# Designing a minibinder against a Planctomycetaceae gamma-glutamylcyclotransferase family protein

This site on a gamma-glutamylcyclotransferase family protein from a Planctomycetaceae bacterium posed a problem of mixed chemistry. Charged groups lay among tyrosines, aliphatic side chains and exposed loop backbone, so a binder had to cover nonpolar surface without stranding polar atoms. All structures and binding effects here, however plausible, were predicted and not measured.

Target sequence: MFPHDTPDPARTLIFAYGTLMRGECRHQYLDNQQFLGEALTLPKYRLVNCGTYPGLLDAPESGQSVYGEVWAVSAACKRVLDEVEGVDDKLYEARTVQLGSQFAASPVIAYFYLPDASALPVIDPDWRKFSST

Starting binder, 83 residues: MDRDRDREREERERERREFEELYRELERLLRNPVPPILRVEVEDAREAYRRFRRGGNAKNLIFAVRIALRLVTRWFRELERER

Structure prediction before any mutation:
Amino acid sequence: MFPHDTPDPARTLIFAYGTLMRGECRHQYLDNQQFLGEALTLPKYRLVNCGTYPGLLDAPESGQSVYGEVWAVSAACKRVLDEVEGVDDKLYEARTVQLGSQFAASPVIAYFYLPDASALPVIDPDWRKFSST
Amino acid sequence: MDRDRDREREERERERREFEELYRELERLLRNPVPPILRVEVEDAREAYRRFRRGGNAKNLIFAVRIALRLVTRWFRELERER
């Protein structure tokens, strides 16, 4: 724990809604990063089951509020997350997500699922309910 | 019509062969230990392979294997540079 917080000009805010959350199987990738709080998206998104991990999709007409956590991550951590999320493989795309409450005015990045999801099951917009089973 | 069906069958067969080849390479590398943080990617790739063997769609499942293979390969390359 630092004696006081020093700004990190290269930090990115990440909305973790799946396996990166506290208690989820990939959470170790966020080791030593700063937890800022829990959040809900605006009701413009949908969560689908991609197998062992969820996918976030736009759903501007019939969407739900997706539960997640906001983390401030270093540039080095962001590069690792991009690799783990397969950004270069076009598995996920890193882009801004619209959150409510204390993060509504902040540019927060989420990983959006890119492959065709039309055949994937829609699931509860809180991944923790699905993964705890 | 028959030509389109043949092209699709050939593409699926190619994708399945690639999946098998990448997975074999991953398991070859895993004869040596990996750090704990990479075990999640390895287990995800192994689950993807199990689903593939049960008839799952190689096109969607291969991402887990590609990601795991890339990260594990980098780990061992970095290990060799430190010698």

The binder faced the site with its second and third helices. Each variant carried several changes and was compared with the parent, the best design up to that point.

## Phe63 to Val, Arg66 to Met, Ile67 to Glu, Arg70 to Gln

Phe63 lay against target Asp89 and Leu91, and Ile67 against Val84 and Gly86. Arg70 formed a salt bridge with target Asp89, which Arg66 grazed. The calculation strongly disfavored the variant and found no reliable pose. Removing nonpolar bulk and positive charge together probably undermined the third helix's hold.

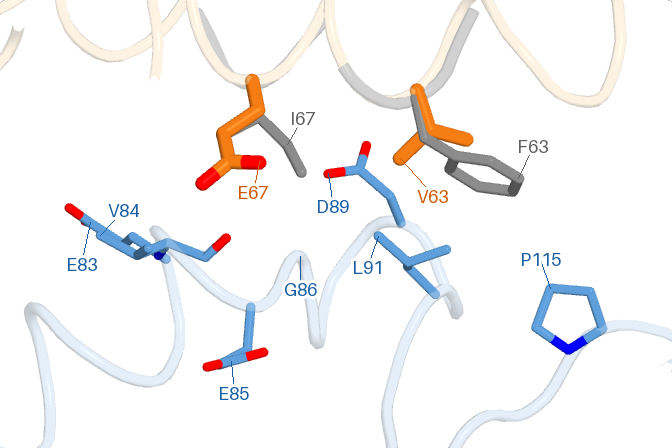
Ile67 to Glu and Phe63 to Val, overlaid on the parent's pose near target Val84, Asp89 and Leu91, with old side chains gray, new ones orange and target residues blue. The close-ups each come from a single predicted structure, whose polar contacts are dashed; the text counts only contacts that most of the models share.

## Glu47 to Gln, Phe63 to Arg, Ile67 to Phe, Arg70 to Lys

Glu47 had no steady partner, while the other residues met the target's Val84 to Leu91 stretch. Predicted affinity fell sharply, and no pose could be trusted. A charge beside target Leu91 or crowding at binder position 67 may have contributed.

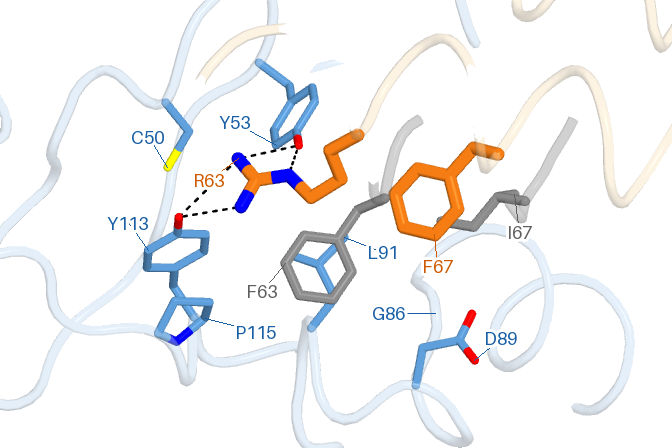
Ile67 to Phe and Phe63 to Arg near target Gly86, Asp89 and Leu91.

## Ile37 to Leu, Glu41 to Leu, Asn60 to His, Arg70 to Lys

Ile37 touched target Gln28 and Tyr29. Glu41 paired with target Arg26 and hydrogen-bonded to Tyr29, Asn60 had no lasting contact, and Arg70 paired with target Asp89. Predicted binding was stronger, and this variant became the parent.

Leu37 and Lys70 preserved their predecessors' contacts. Leu41 traded polar bonds for packing against target Tyr29 and Val84. His60 reached target Tyr113 and Leu120, hydrogen-bonding to Tyr113 and making a backbone hydrogen bond with Tyr53. The new nonpolar contact and histidine's ability to both pack and bond were plausible sources of the gain, though neither was isolated.

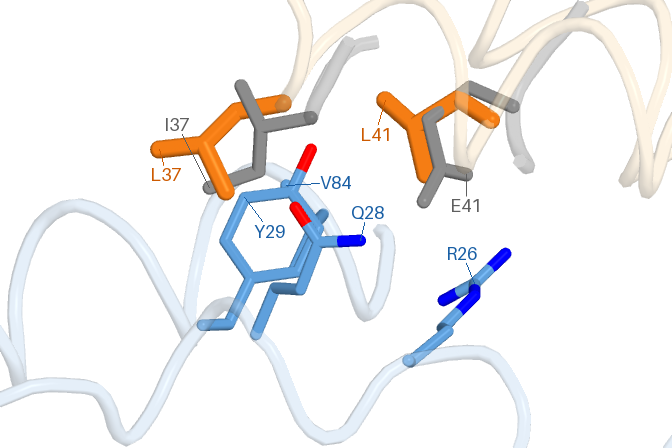
Glu41 to Leu and Ile37 to Leu beside target Arg26, Gln28, Tyr29 and Val84.

## Asn57 to Asp, His60 to Leu, Phe76 to Leu

Of these residues, only His60 steadily engaged the target, at Tyr53, Tyr113 and Leu120. The result was a large predicted loss. Leu60 touched only target Leu120, suggesting that a purely nonpolar side chain could not replace the hydrogen-bonding ring.

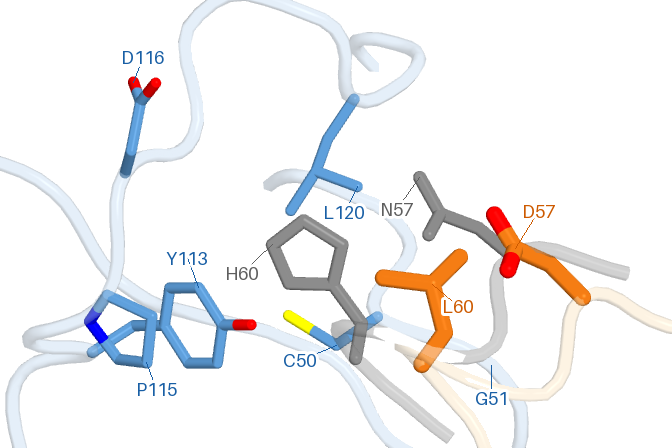
His60 to Leu and Asn57 to Asp, with target Tyr113, Asp116 and Leu120.

## Leu41 to Ile, Glu47 to Lys, Leu61 to Thr, Phe63 to Leu

Leu41 rested on target Tyr29 and Val84, Glu47 on Thr52, Leu61 on Gly51, and Phe63 on Leu91 and Pro115. These changes were expected to hurt considerably. Ile41 and Lys47 kept the same partners, but Thr61 only brushed the target, Leu63 lost target Pro115, and His60 stopped packing against target Tyr113. The smaller side chains probably loosened the third helix's fit.

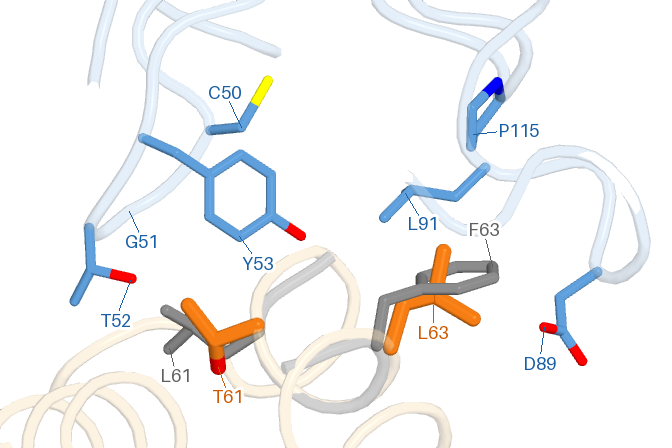
Phe63 to Leu and Leu61 to Thr near target Gly51, Leu91 and Pro115.

## Arg51 to Val, Arg54 to Gln, Ala64 to Pro

Arg51 touched target Gly51 and Thr52 and hydrogen-bonded to the Gly51 backbone. Arg54 had no stable partner, and Ala64 grazed target Tyr53. Predicted affinity rose, and all three changes were carried forward.

Val51 retained only the contact with target Thr52, Gln54 remained free, and Pro64 packed against target Tyr53. Leu41 also reached target Arg26. Proline often disrupts helices, but here its ring may have supplied a compact nonpolar surface for the tyrosine. Its individual effect was unknown.

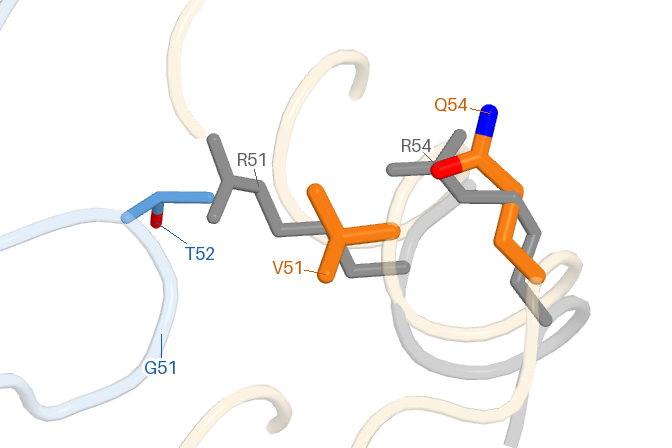
Arg51 to Val and Arg54 to Gln near target Gly51 and Thr52.

## Leu41 to Tyr, Ala48 to His, Lys70 to Asn, Leu71 to Lys

Leu41 contacted target Arg26, Tyr29 and Val84, while Ala48 brushed Thr52. Lys70 paired with target Asp89, and Leu71 leaned on Glu83. Predicted binding was much weaker, with no dependable pose. Asparagine could not keep the salt bridge, and the larger rings may have crowded the interface.

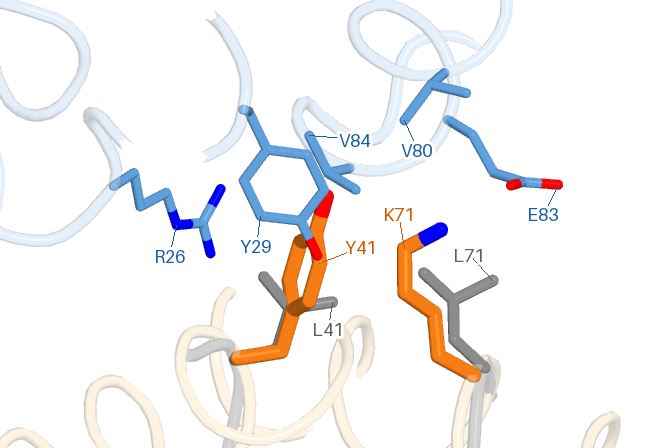
Leu41 to Tyr and Leu71 to Lys, overlaid on the parent's pose near target Tyr29, Glu83 and Val84.

## Asn57 to Asp, Trp75 to His, Phe76 to Leu

None of these residues touched the target consistently. Predicted affinity was essentially unchanged, and the parent was retained. The replacements made no steady contacts either. Since Asp57 and Leu76 were tolerated here, His60 to Leu became the likeliest cause of the earlier loss that included them.

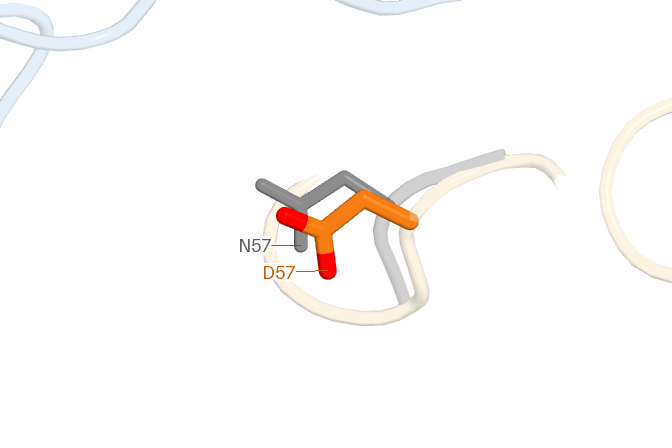
Asn57 to Asp, with no target residue near enough to draw.

## Ala48 to Ser, His60 to Leu, Lys70 to Arg, Phe76 to Leu

Ala48 grazed target Thr52, Lys70 paired with target Asp89, and Phe76 had no partner. In this parent, His60 packed against target Cys50, Tyr113 and Leu120 and hydrogen-bonded with Tyr53, Tyr113 and the Asp116 backbone. The variant was heavily disfavored by the calculation.

Ser48 still grazed the target, and Arg70 kept the salt bridge while adding a bond to the target's Glu83 backbone. Leu60 lost target Tyr113 and Asp116, again suggesting that histidine's polar ring mattered.

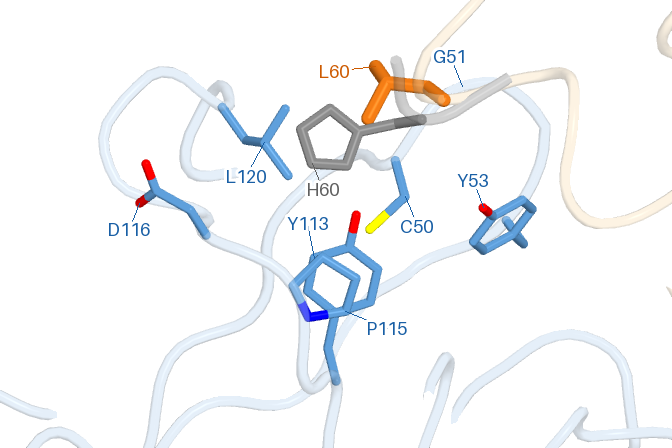
His60 to Leu among target Cys50, Tyr53, Tyr113, Asp116 and Leu120.

## Lys59 to Arg, His60 to Asp, Lys70 to Arg

Lys59 had no steady partner, His60 sat by target Tyr113, and Lys70 paired with target Asp89. Predicted affinity dropped steeply. Arg59 stayed free and Arg70 kept the bridge, but Asp60 held no lasting contacts. A short carboxylate probably suited this partly nonpolar patch near target Asp116 poorly.

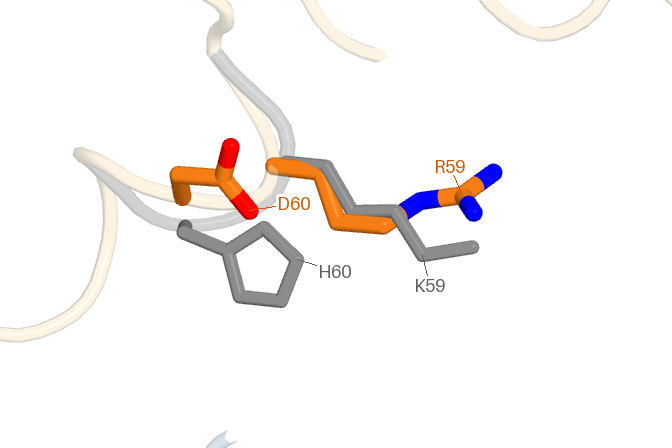
His60 to Asp and Lys59 to Arg, with the parent overlaid on the new pose and no target residue close enough to draw.

## Leu37 to Tyr, Leu41 to Glu, Ile67 to Leu

Leu37 packed against target Gln28 and Tyr29, with a backbone hydrogen bond to the latter. Leu41 touched target Arg26, Tyr29 and Val84, and Ile67 also met Val84. A large predicted loss followed.

The binder shifted, with Tyr37 losing target Tyr29 and Leu67 adding target Glu83. Glu41 regained its bridge to target Arg26 but left Val84. The restored charge pair apparently could not make up for the disturbed packing.

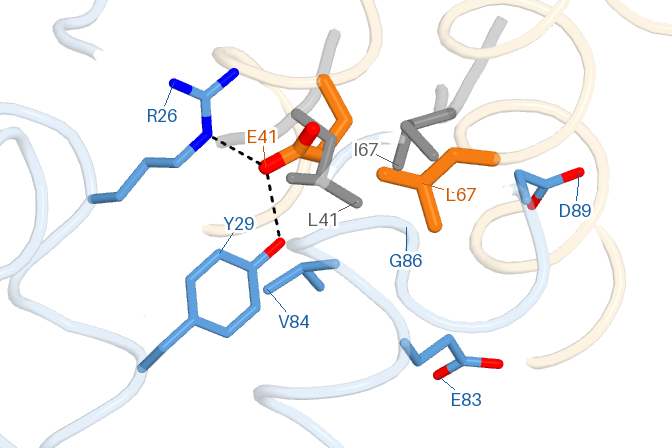
Leu41 to Glu and Ile67 to Leu near target Arg26, Tyr29, Glu83 and Val84.

## Leu37 to Lys, Asp44 to Asn, Glu47 to Trp, Leu61 to Met

Leu37 lay on target Gln28 and Tyr29, and Asp44 formed a salt bridge with target Arg26. Glu47 and Leu61 touched target Thr52 and Gly51, respectively. Predicted binding was weaker. Every replacement kept its neighbors, but neutral Asn44 lost the salt bridge, a plausible cost, and binder Val40 and Leu41 lost some packing.

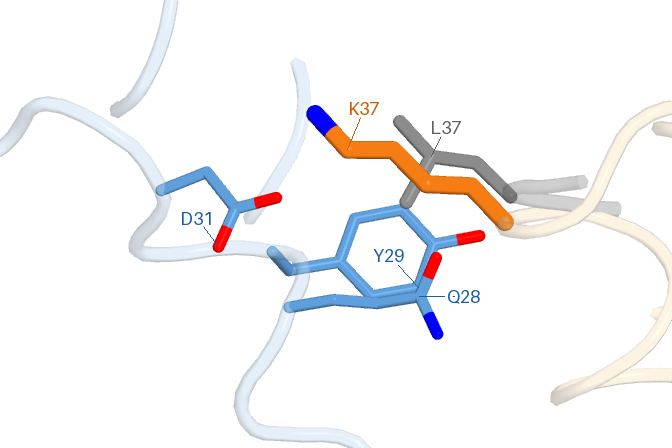
Leu37 to Lys beside target Gln28, Tyr29 and Asp31.

## Pro36 to Leu, Val40 to Tyr, Asp44 to Asn, Leu61 to Phe

Pro36 brushed target Gln28, while Val40 nestled against Arg26, Gln28 and Tyr29. Asp44 paired with target Arg26, and Leu61 covered Gly51. This combination was expected to hurt badly.

In the shifted pose, Tyr40 met target Cys25 and Arg26, Asn44 and Phe61 reached target Thr52, and Leu36 touched target Tyr29. Leu37 lost its contacts, suggesting that added bulk had displaced the second helix.

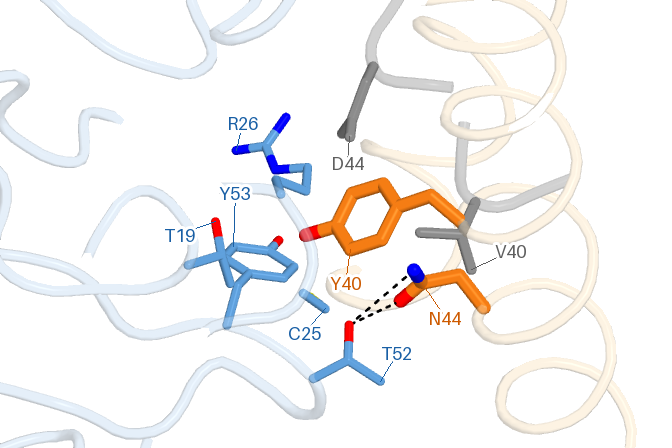
Val40 to Tyr and Asp44 to Asn near target Cys25, Arg26 and Thr52, with the parent overlaid on the new pose.

## Leu38 to Tyr, Ala48 to Phe, His60 to Asp, Lys70 to His

Leu38 and Ala48 only skimmed target Tyr29 and Thr52. His60 bonded to target Tyr113, and Lys70 paired with target Asp89. Predicted affinity fell greatly, and no convincing pose emerged. Losing both the histidine ring at position 60 and a dependable charge at 70 was a likely reason.

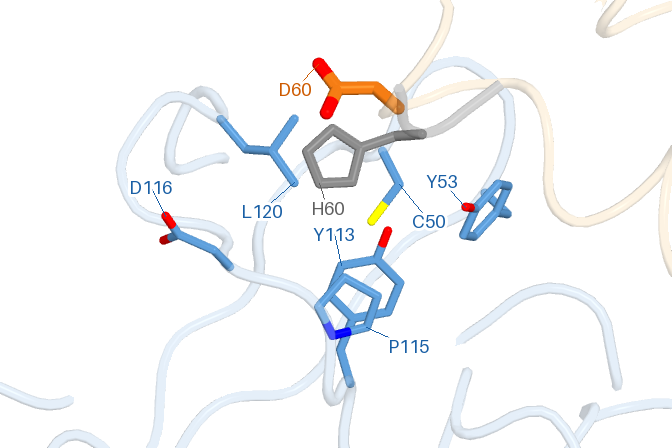
His60 to Asp, overlaid on the parent's pose near target Tyr53, Tyr113 and Asp116.

## Val40 to Thr, Ile67 to Asp, Leu71 to Phe

Val40 packed against target Arg26, Gln28 and Tyr29, Ile67 against Val84, and Leu71 against Glu83. The calculation strongly disfavored these changes. Thr40 hydrogen-bonded to target Gln28, Asp67 paired with target Arg26, and Phe71 added target Val84. However, positions 37 and 40 both lost target Tyr29. The new polar bonds probably did not repay the lost packing and the cost of shedding water.

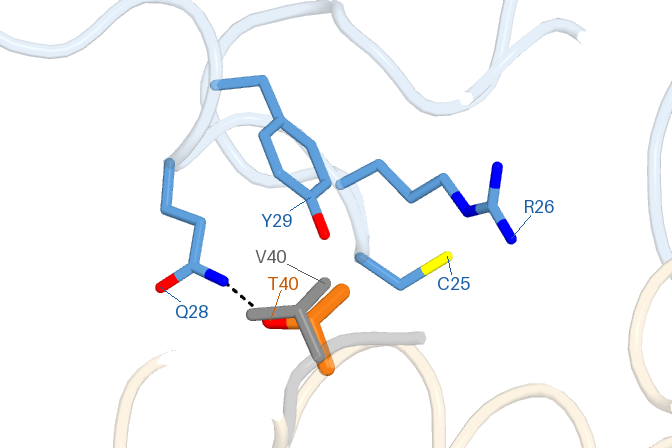
Val40 to Thr near target Arg26, Gln28 and Tyr29.

## Leu41 to Phe, Asp44 to Asn, Leu61 to Phe, Leu71 to Tyr

The leucines at 41, 61 and 71 covered the target around Tyr29, Gly51 and Glu83, respectively, and Asp44 paired with target Arg26. Predicted binding was far weaker, without a credible pose. Aromatic crowding and the missing charge were both possible causes.

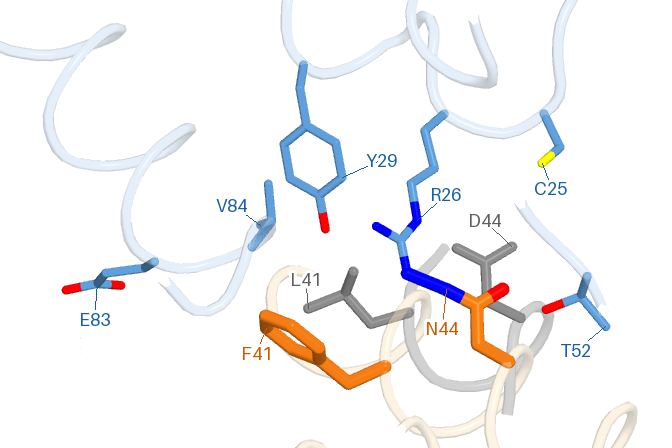
Leu41 to Phe and Asp44 to Asn near target Arg26, Tyr29 and Val84.

## The final design and what the target wanted

The best design combined Ile37 to Leu, Glu41 to Leu, Asn60 to His and Arg70 to Lys with Arg51 to Val, Arg54 to Gln and Ala64 to Pro. Its predicted binding was much stronger than the starting binder's, with a confidently modelled interface.

Final sequence: MDRDRDREREERERERREFEELYRELERLLRNPVPPLLRVLVEDAREAYRVFRQGGNAKHLIFPVRIALKLVTRWFRELERER

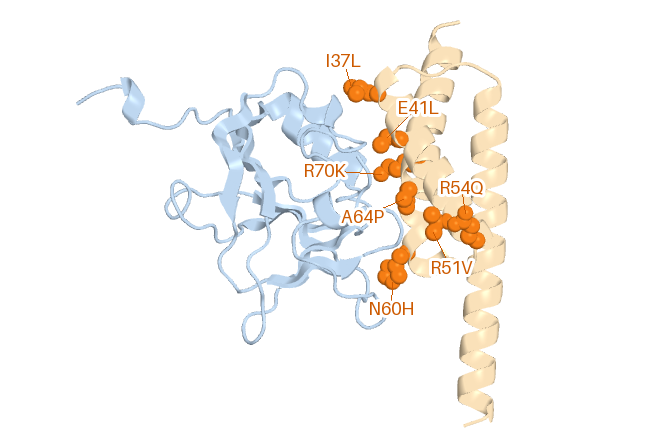
The final complex, with the target pale blue, the binder pale orange and side chains differing from the start as orange spheres.

The predictions favored aliphatic side chains at binder positions 37, 40, 41 and 67, covering the target around Tyr29 and Val84. They most clearly favored His60, which packed and hydrogen-bonded by target Tyr113. Around it, the best design placed Val51, Leu61, Phe63 and Pro64 against target Thr52, Gly51, Leu91 and Tyr53, respectively. Charges were complementary, with binder Asp44 facing target Arg26, Lys70 facing Asp89, and Arg74 facing Glu83.

The calculation disfavored variants that replaced His60, removed the charge at 44 or 70, shrank Phe63, put an acid at 67, or introduced aromatic rings at 37, 40 or 41. Because changes came in groups, these were patterns and not isolated effects. Overall, the predictions favored compact packing and matched charges over extra bulk or polar bonds gained at the expense of packing.